The target is a transcriptional regulator of the CsoR family, and the sequence used here may represent just one domain of it.

Target sequence: MGDLIQEQESCNTEERRSHHSEKTKNNLISRLNRIEGQVRGLKGLIEKDTYCDNVLNQISSVQAALNGVGKLLLEHHMKSCVMERIQEGENEVIDELLVTINKLIK

Starting binder, a 72-residue minibinder: NIPKEDMIEILKDIVKDARRELRRNRRRAKAVPGDEEEQGPAQRRVRLYTRLLRKLGELIEKLEREVAAENQ

The site is a largely helical surface near the target's C-terminus. Hydrophobic residues, including L74, M78, V82, M83, I86, I94, L98, I101 and I105, lie among charged ones such as K71, E75, K79 and D95. The binder meets it with two helices and an N-terminal loop. All residues discussed from number 67 upward are the target's, and lower numbers are the binder's.

Nothing here is measured: structures and binding effects alike are computed predictions. Each variant is made from, and compared with, the best design so far, called the template.

The first variant is I14L+K55F. In the first helix, I14 rests on target M78 and K79; in the second, K55 lies against I94 and L98. The result is a predicted loss. F55 adds L97 to its neighbours, but L14 leaves both earlier partners for M83, and binder I2 loses a backbone hydrogen bond to K106. These departures may outweigh what the ring adds.

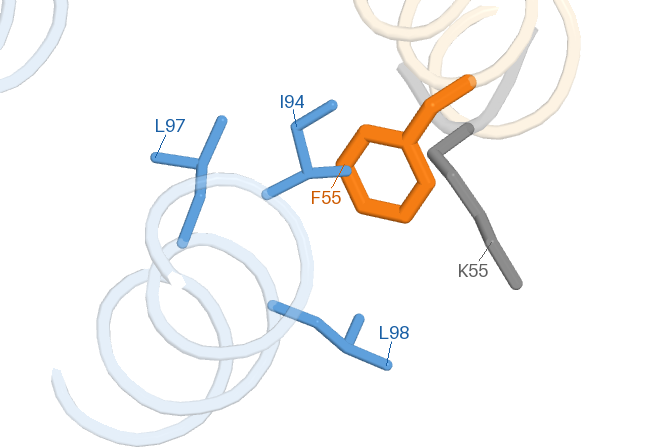
K55F beside target I94, L97 and L98, with the old side chain gray, the new one orange and target residues blue. Each close-up shows one of several predicted models, with close polar atoms joined by dashes; a bond that most other predictions lack is treated as absent in the text.

R44Q+L48F alters two second-helix residues that touch the target's loop residue G89, with L48 also contacting I86. This variant is predicted to bind more weakly. F48 reaches V82, V93 and I94, Q44 meets I86, and the binder shifts, breaking its D13 salt bridge to K79. The larger ring may fit only by displacing the rest of the interface.

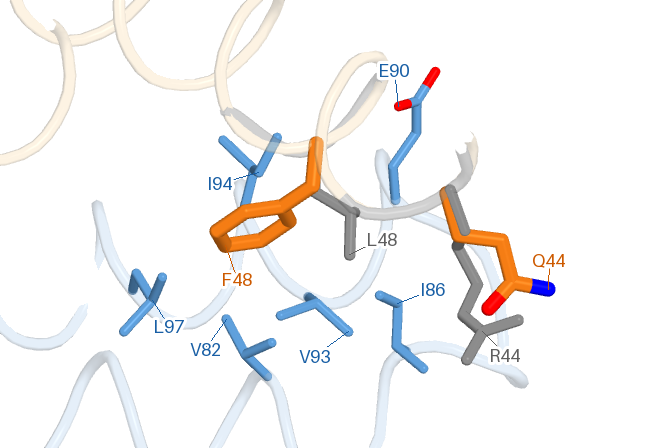
L48F and R44Q near target V82, I86, V93 and I94, with the old binder overlaid on the new pose.

In L48F+L59F, the same mutation at 48 accompanies one farther along the helix, where L59 contacts target I101. The pair is predicted to be harmful. Both rings find extra hydrophobic partners, yet the D13–K79 salt bridge breaks again, and binder Y49 again leaves M83. The repetition casts suspicion on F48, although it is never tested alone.

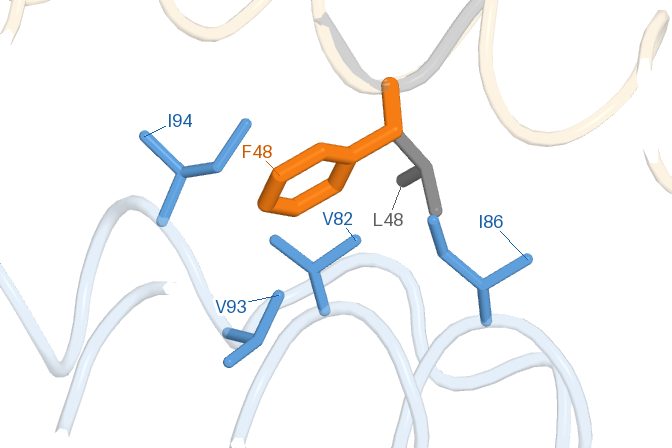
L48F among target V82, I86, V93 and I94, with the old binder overlaid on the new pose.

K55R+L63V replaces the lysine lying on target I94 and L98 and the leucine touching I105. Predicted binding is essentially unchanged. R55 keeps both contacts and adds a salt bridge to D95, while V63 still reaches I105. Arginine, like lysine, offers a nonpolar stem with a charged tip, which may explain the easy exchange.

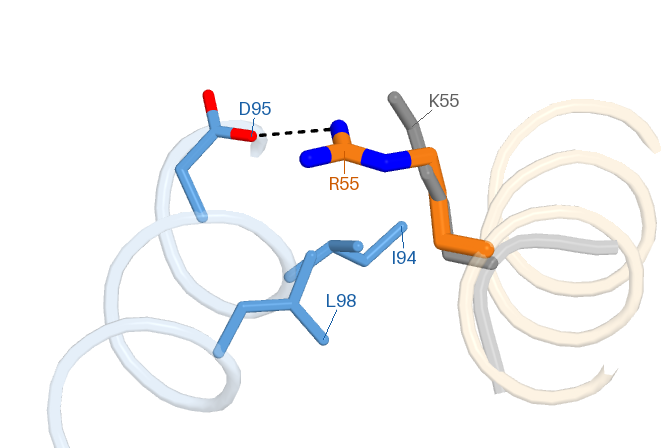
K55R with target I94, D95 and L98.

D6E+Y49F involves two polar interactions: D6 forms a salt bridge with target K71, and Y49 hydrogen-bonds to Q87 while lying on M83 and I86. The mutations are predicted to be harmless. E6 only grazes K71, and F49 preserves the ring contacts, while binder E21 picks up a hydrogen bond to Q87. The tyrosine's hydroxyl appears dispensable.

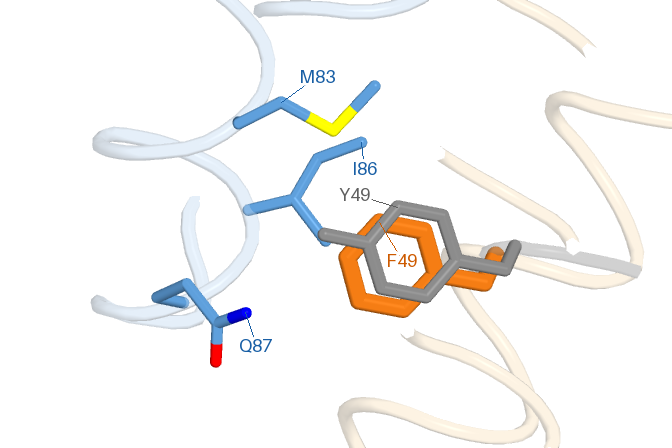
Y49F against target M83, I86 and Q87.

D6L+A18E changes the same K71-paired aspartate, along with a first-helix alanine at the fringe of target M83. Here there is a predicted loss. L6 touches K71 but cannot pair with its charge, E18 remains marginal, and binder L11 loses contact with I101. Since glutamate is tolerated at 6, a negative charge nearby may matter more than a particular salt bridge.

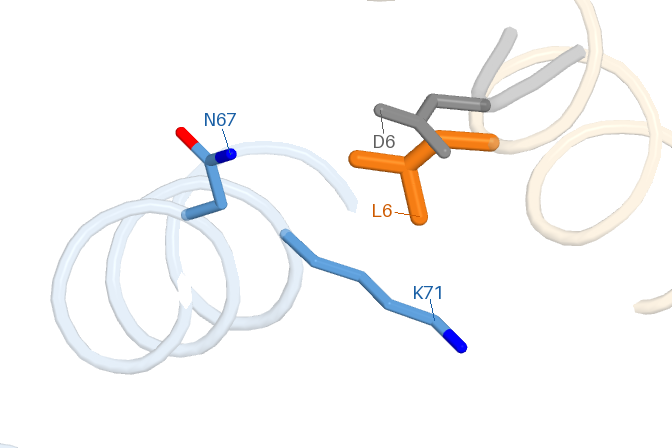
D6L near target N67 and K71.

D13A+I14F changes neighbours in the first helix. D13 bridges to target K79 but also sits near the like-charged E75, and I14 contacts M78 and K79. The pair brings a large predicted gain and becomes the template. A13 makes no lasting contact, F14 spreads across M78, V82 and M83, and binder E21 settles against M83. Fuller coverage of this hydrophobic patch and relief of charge repulsion are both plausible causes, and their shares cannot be separated.

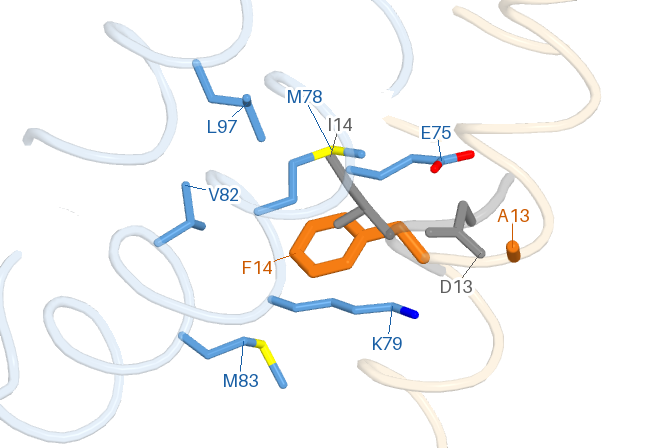
I14F and D13A with target E75, M78, K79, V82 and M83.

L48R+L52S acts on the second helix, where L48 now touches target I86, G89 and N91, and L52 touches I94. The variant is predicted to bind much more weakly. R48 retains only N91, S52 hydrogen-bonds to that residue while staying beside I94, and binder R44 and R45 let go of G89 and Q87. Polar side chains probably make poor replacements for leucines on this hydrophobic surface.

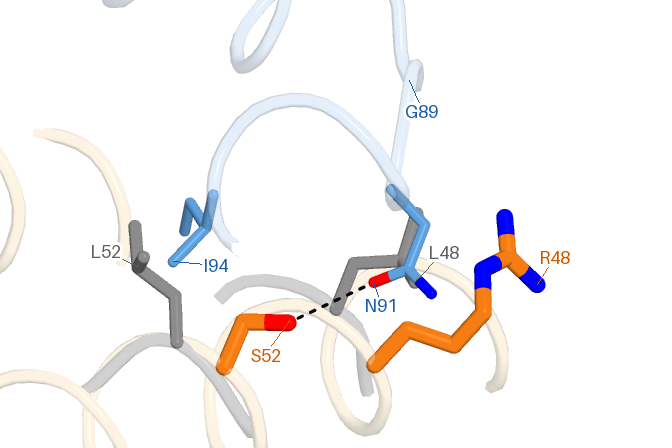
L48R and L52S near target G89, N91 and I94, with the old binder overlaid on the new pose.

I2V+L59A shortens two side chains. I2, in the N-terminal loop, contacts target K71 and L104 and shares a backbone hydrogen bond with L104; L59 touches I101. Little changes in predicted binding. V2 keeps all these interactions, whereas A59 leaves I101 and merely brushes L98. Binder M7 and L52 gain contacts that may compensate, but position 59 seems not to need bulk.

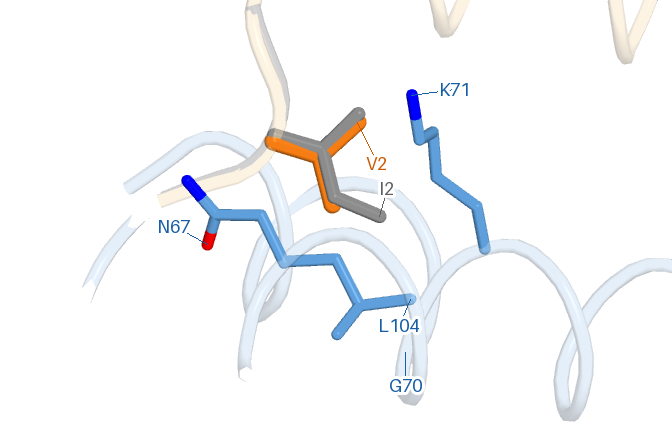
I2V with target N67, G70, K71 and L104.

N1Y+E21V replaces the terminal asparagine, which touches target I105 and K106 and hydrogen-bonds through its backbone to N67, and the glutamate resting on M83. Weaker binding is predicted. Both new residues keep the old contacts, so local interactions offer no explanation. Elsewhere, binder L11 leaves I101 and F14 leaves V82, suggesting a less snug first helix.

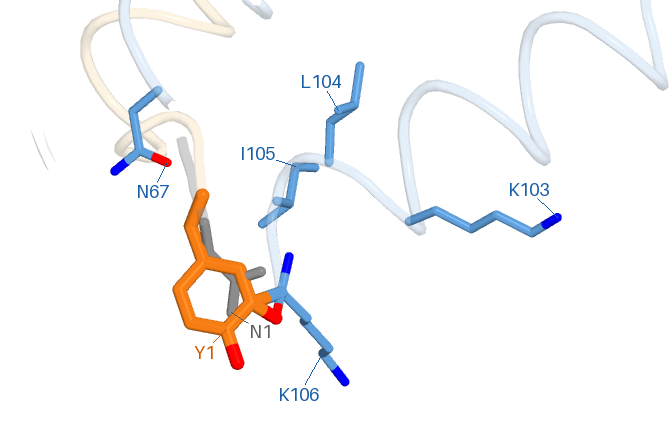
N1Y beside target N67, I105 and K106.

In M7L+R51V, the original methionine lies across target L74, I101 and I105, while the arginine touches I94, hydrogen-bonds to N91 and bridges to D95. These mutations are predicted to be harmful. L7 no longer reaches L74, V51 keeps only I94, and L11 again leaves I101. Binder K55 takes over the bridge to D95, apparently without making up for the lost reach of the two long side chains.

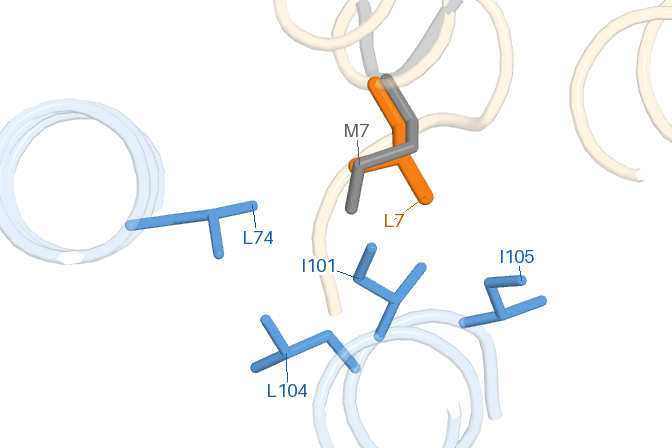
M7L among target L74, I101, L104 and I105.

P3V+D6N changes a loop proline that grazes target N67 and the aspartate paired with K71. The outcome is a predicted loss. Neither new residue holds a steady contact, and the L11–I101 contact disappears. Asparagine resembles aspartate without its charge, so this fits a preference for acid near K71, though removing proline may also loosen the loop.

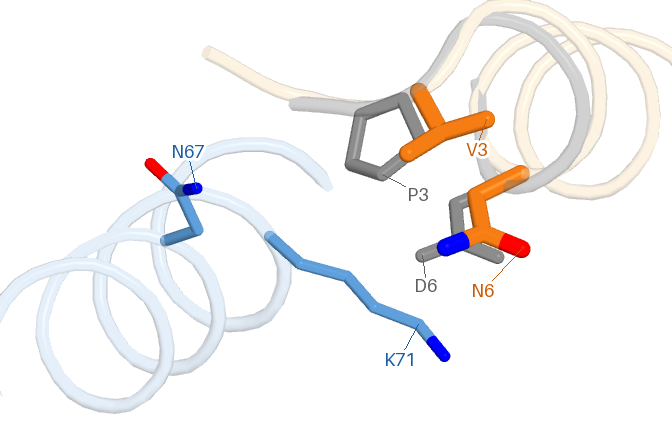
P3V and D6N near target N67 and K71.

N1S+I10A puts smaller residues at the terminus, beside target N67, I105 and K106, and in the first helix, where I10 lies on K71 and E75. This variant is predicted to bind more tightly and becomes the template. S1 adds a hydrogen bond to the K106 backbone, A10 keeps both neighbours, and binder E9 replaces D6 as the salt-bridge partner of K71. Alanine favors helices and may sit more comfortably than isoleucine against these charged residues.

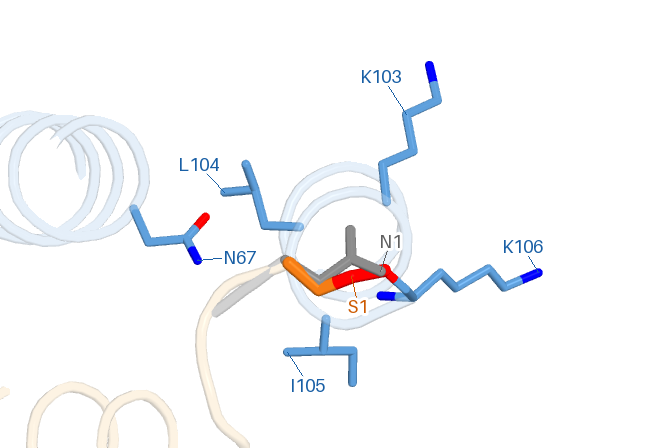
N1S beside target N67, I105 and K106.

M7F+Y49F replaces the methionine on target L74, I101 and I105 and the tyrosine on M83, I86 and Q87. A large predicted loss follows. F49 keeps its neighbours and F7 adds L104, but the binder's loop suffers: S1 loses I105 and its bond to K106, and I2 loses its backbone bond to L104. Because Y49F is tolerated earlier, the likelier cause is a rigid ring at 7 crowding the loop.

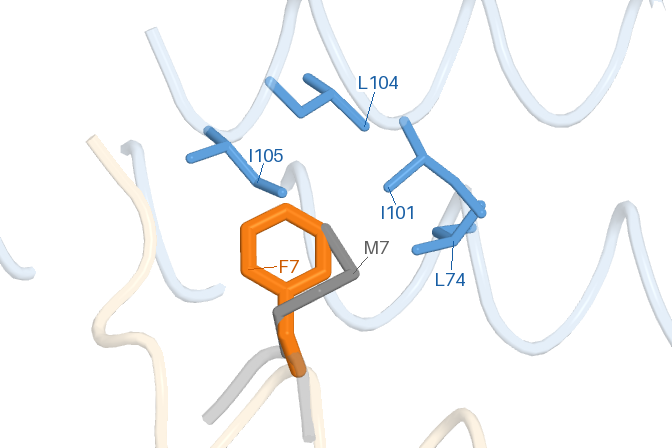
M7F among target L74, I101, L104 and I105.

E9D+A18W shortens the glutamate now bridged to target K71 and enlarges an alanine with no steady contact. The pair is predicted to be very harmful. D9 fails to hold K71, and although W18 reaches M83, binder D6, L11 and F14 lose K71, I101 and V82 respectively. The shorter acid, the bulky indole or both may unseat the first helix.

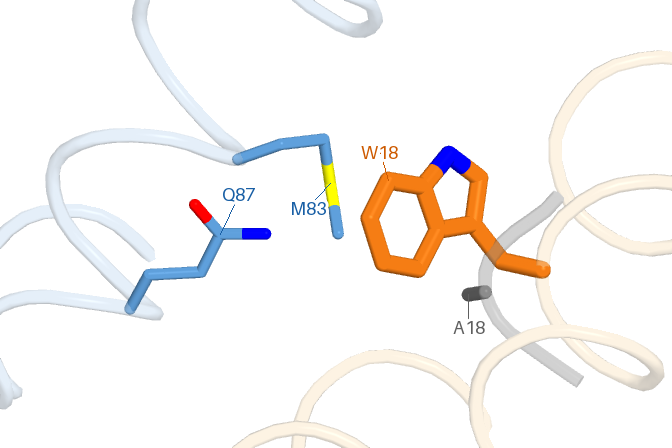
A18W near target M83 and Q87.

D17W+K55H changes an aspartate that only skims target K79 and M83, and the lysine resting on L98. Much weaker binding is predicted. W17 contacts K79, V82 and M83, and H55 trades L98 for I94, while the binder's first two residues lose their hold on N67. Added bulk may improve local packing at the expense of the distant loop, though histidine could share the blame.

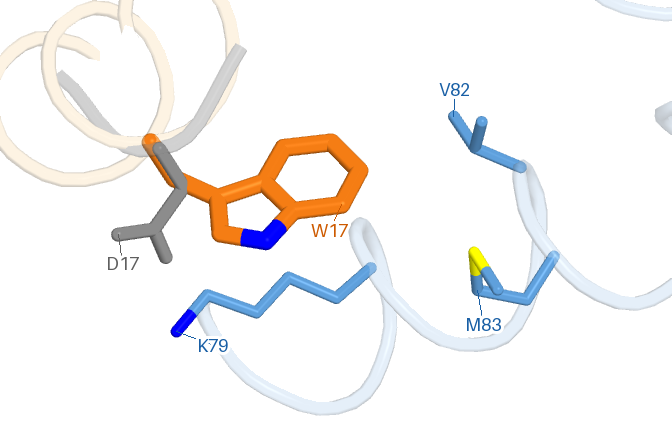
D17W with target K79, V82 and M83, with the old binder overlaid on the new pose.

S1N+Y49F restores asparagine at the terminus, where serine touches target I105 and K106 and bonds to N67 and K106, and removes the hydroxyl that bonds to Q87. The combination is predicted to be neutral, so the template stays. N1 makes all the serine's contacts, and F49 keeps its ring in place. By inference, the earlier gain probably owes more to I10A than to N1S, and the large loss with M7F+Y49F to the ring at 7.

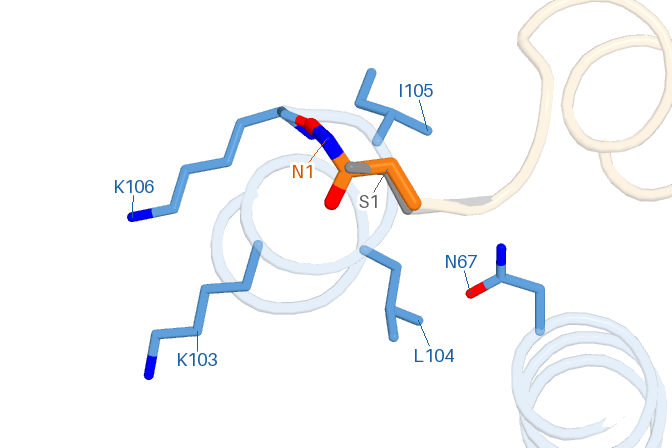
S1N beside target N67, I105 and K106.

The best design overall carries N1S+I10A+D13A+I14F. It is predicted to bind much more tightly than the starting binder, and its interface is modelled with confidence.

Final binder: SIPKEDMIEALKAFVKDARRELRRNRRRAKAVPGDEEEQGPAQRRVRLYTRLLRKLGELIEKLEREVAAENQ

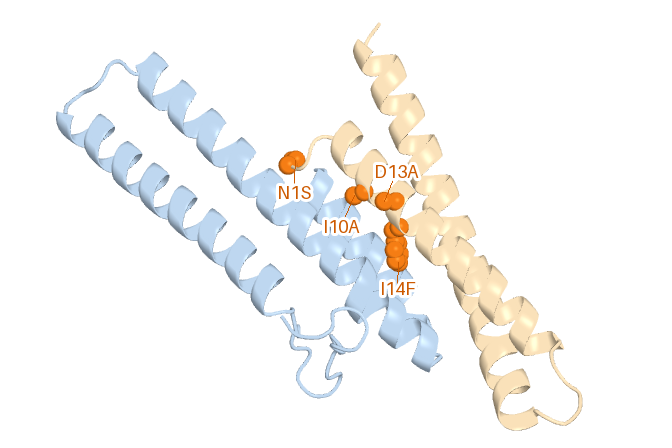
The final complex, with the target pale blue, the binder pale orange and the side chains that differ from the start shown as orange spheres.

The predictions favor a binder whose hydrophobic side chains fit this surface without disturbing one another's contacts. In the first helix, that means phenylalanine at 14 over target M78, V82 and M83, flexible methionine at 7 over L74, I101 and I105, and L11 kept against I101. Alanines suit positions 10 and 13 near E75, with acids at 6 and 9 near K71. The N-terminal loop should keep its backbone bonds to N67, L104 and K106.

In the second helix, the predictions favor leucines at 48 and 52 against target I86 and I94, tyrosine or phenylalanine at 49, arginine at 51 toward N91 and D95, and lysine or arginine at 55 over L98. Smaller residues are tolerated at 59 and 63. They disfavor polar replacements for the leucine pair, removal of the charge at 6, and bulky rings at 7, 17, 18, 48 or 55, although each of these verdicts rests on paired mutations. A side chain that gains neighbours is not expected to help if the rest of the binder loses its seating.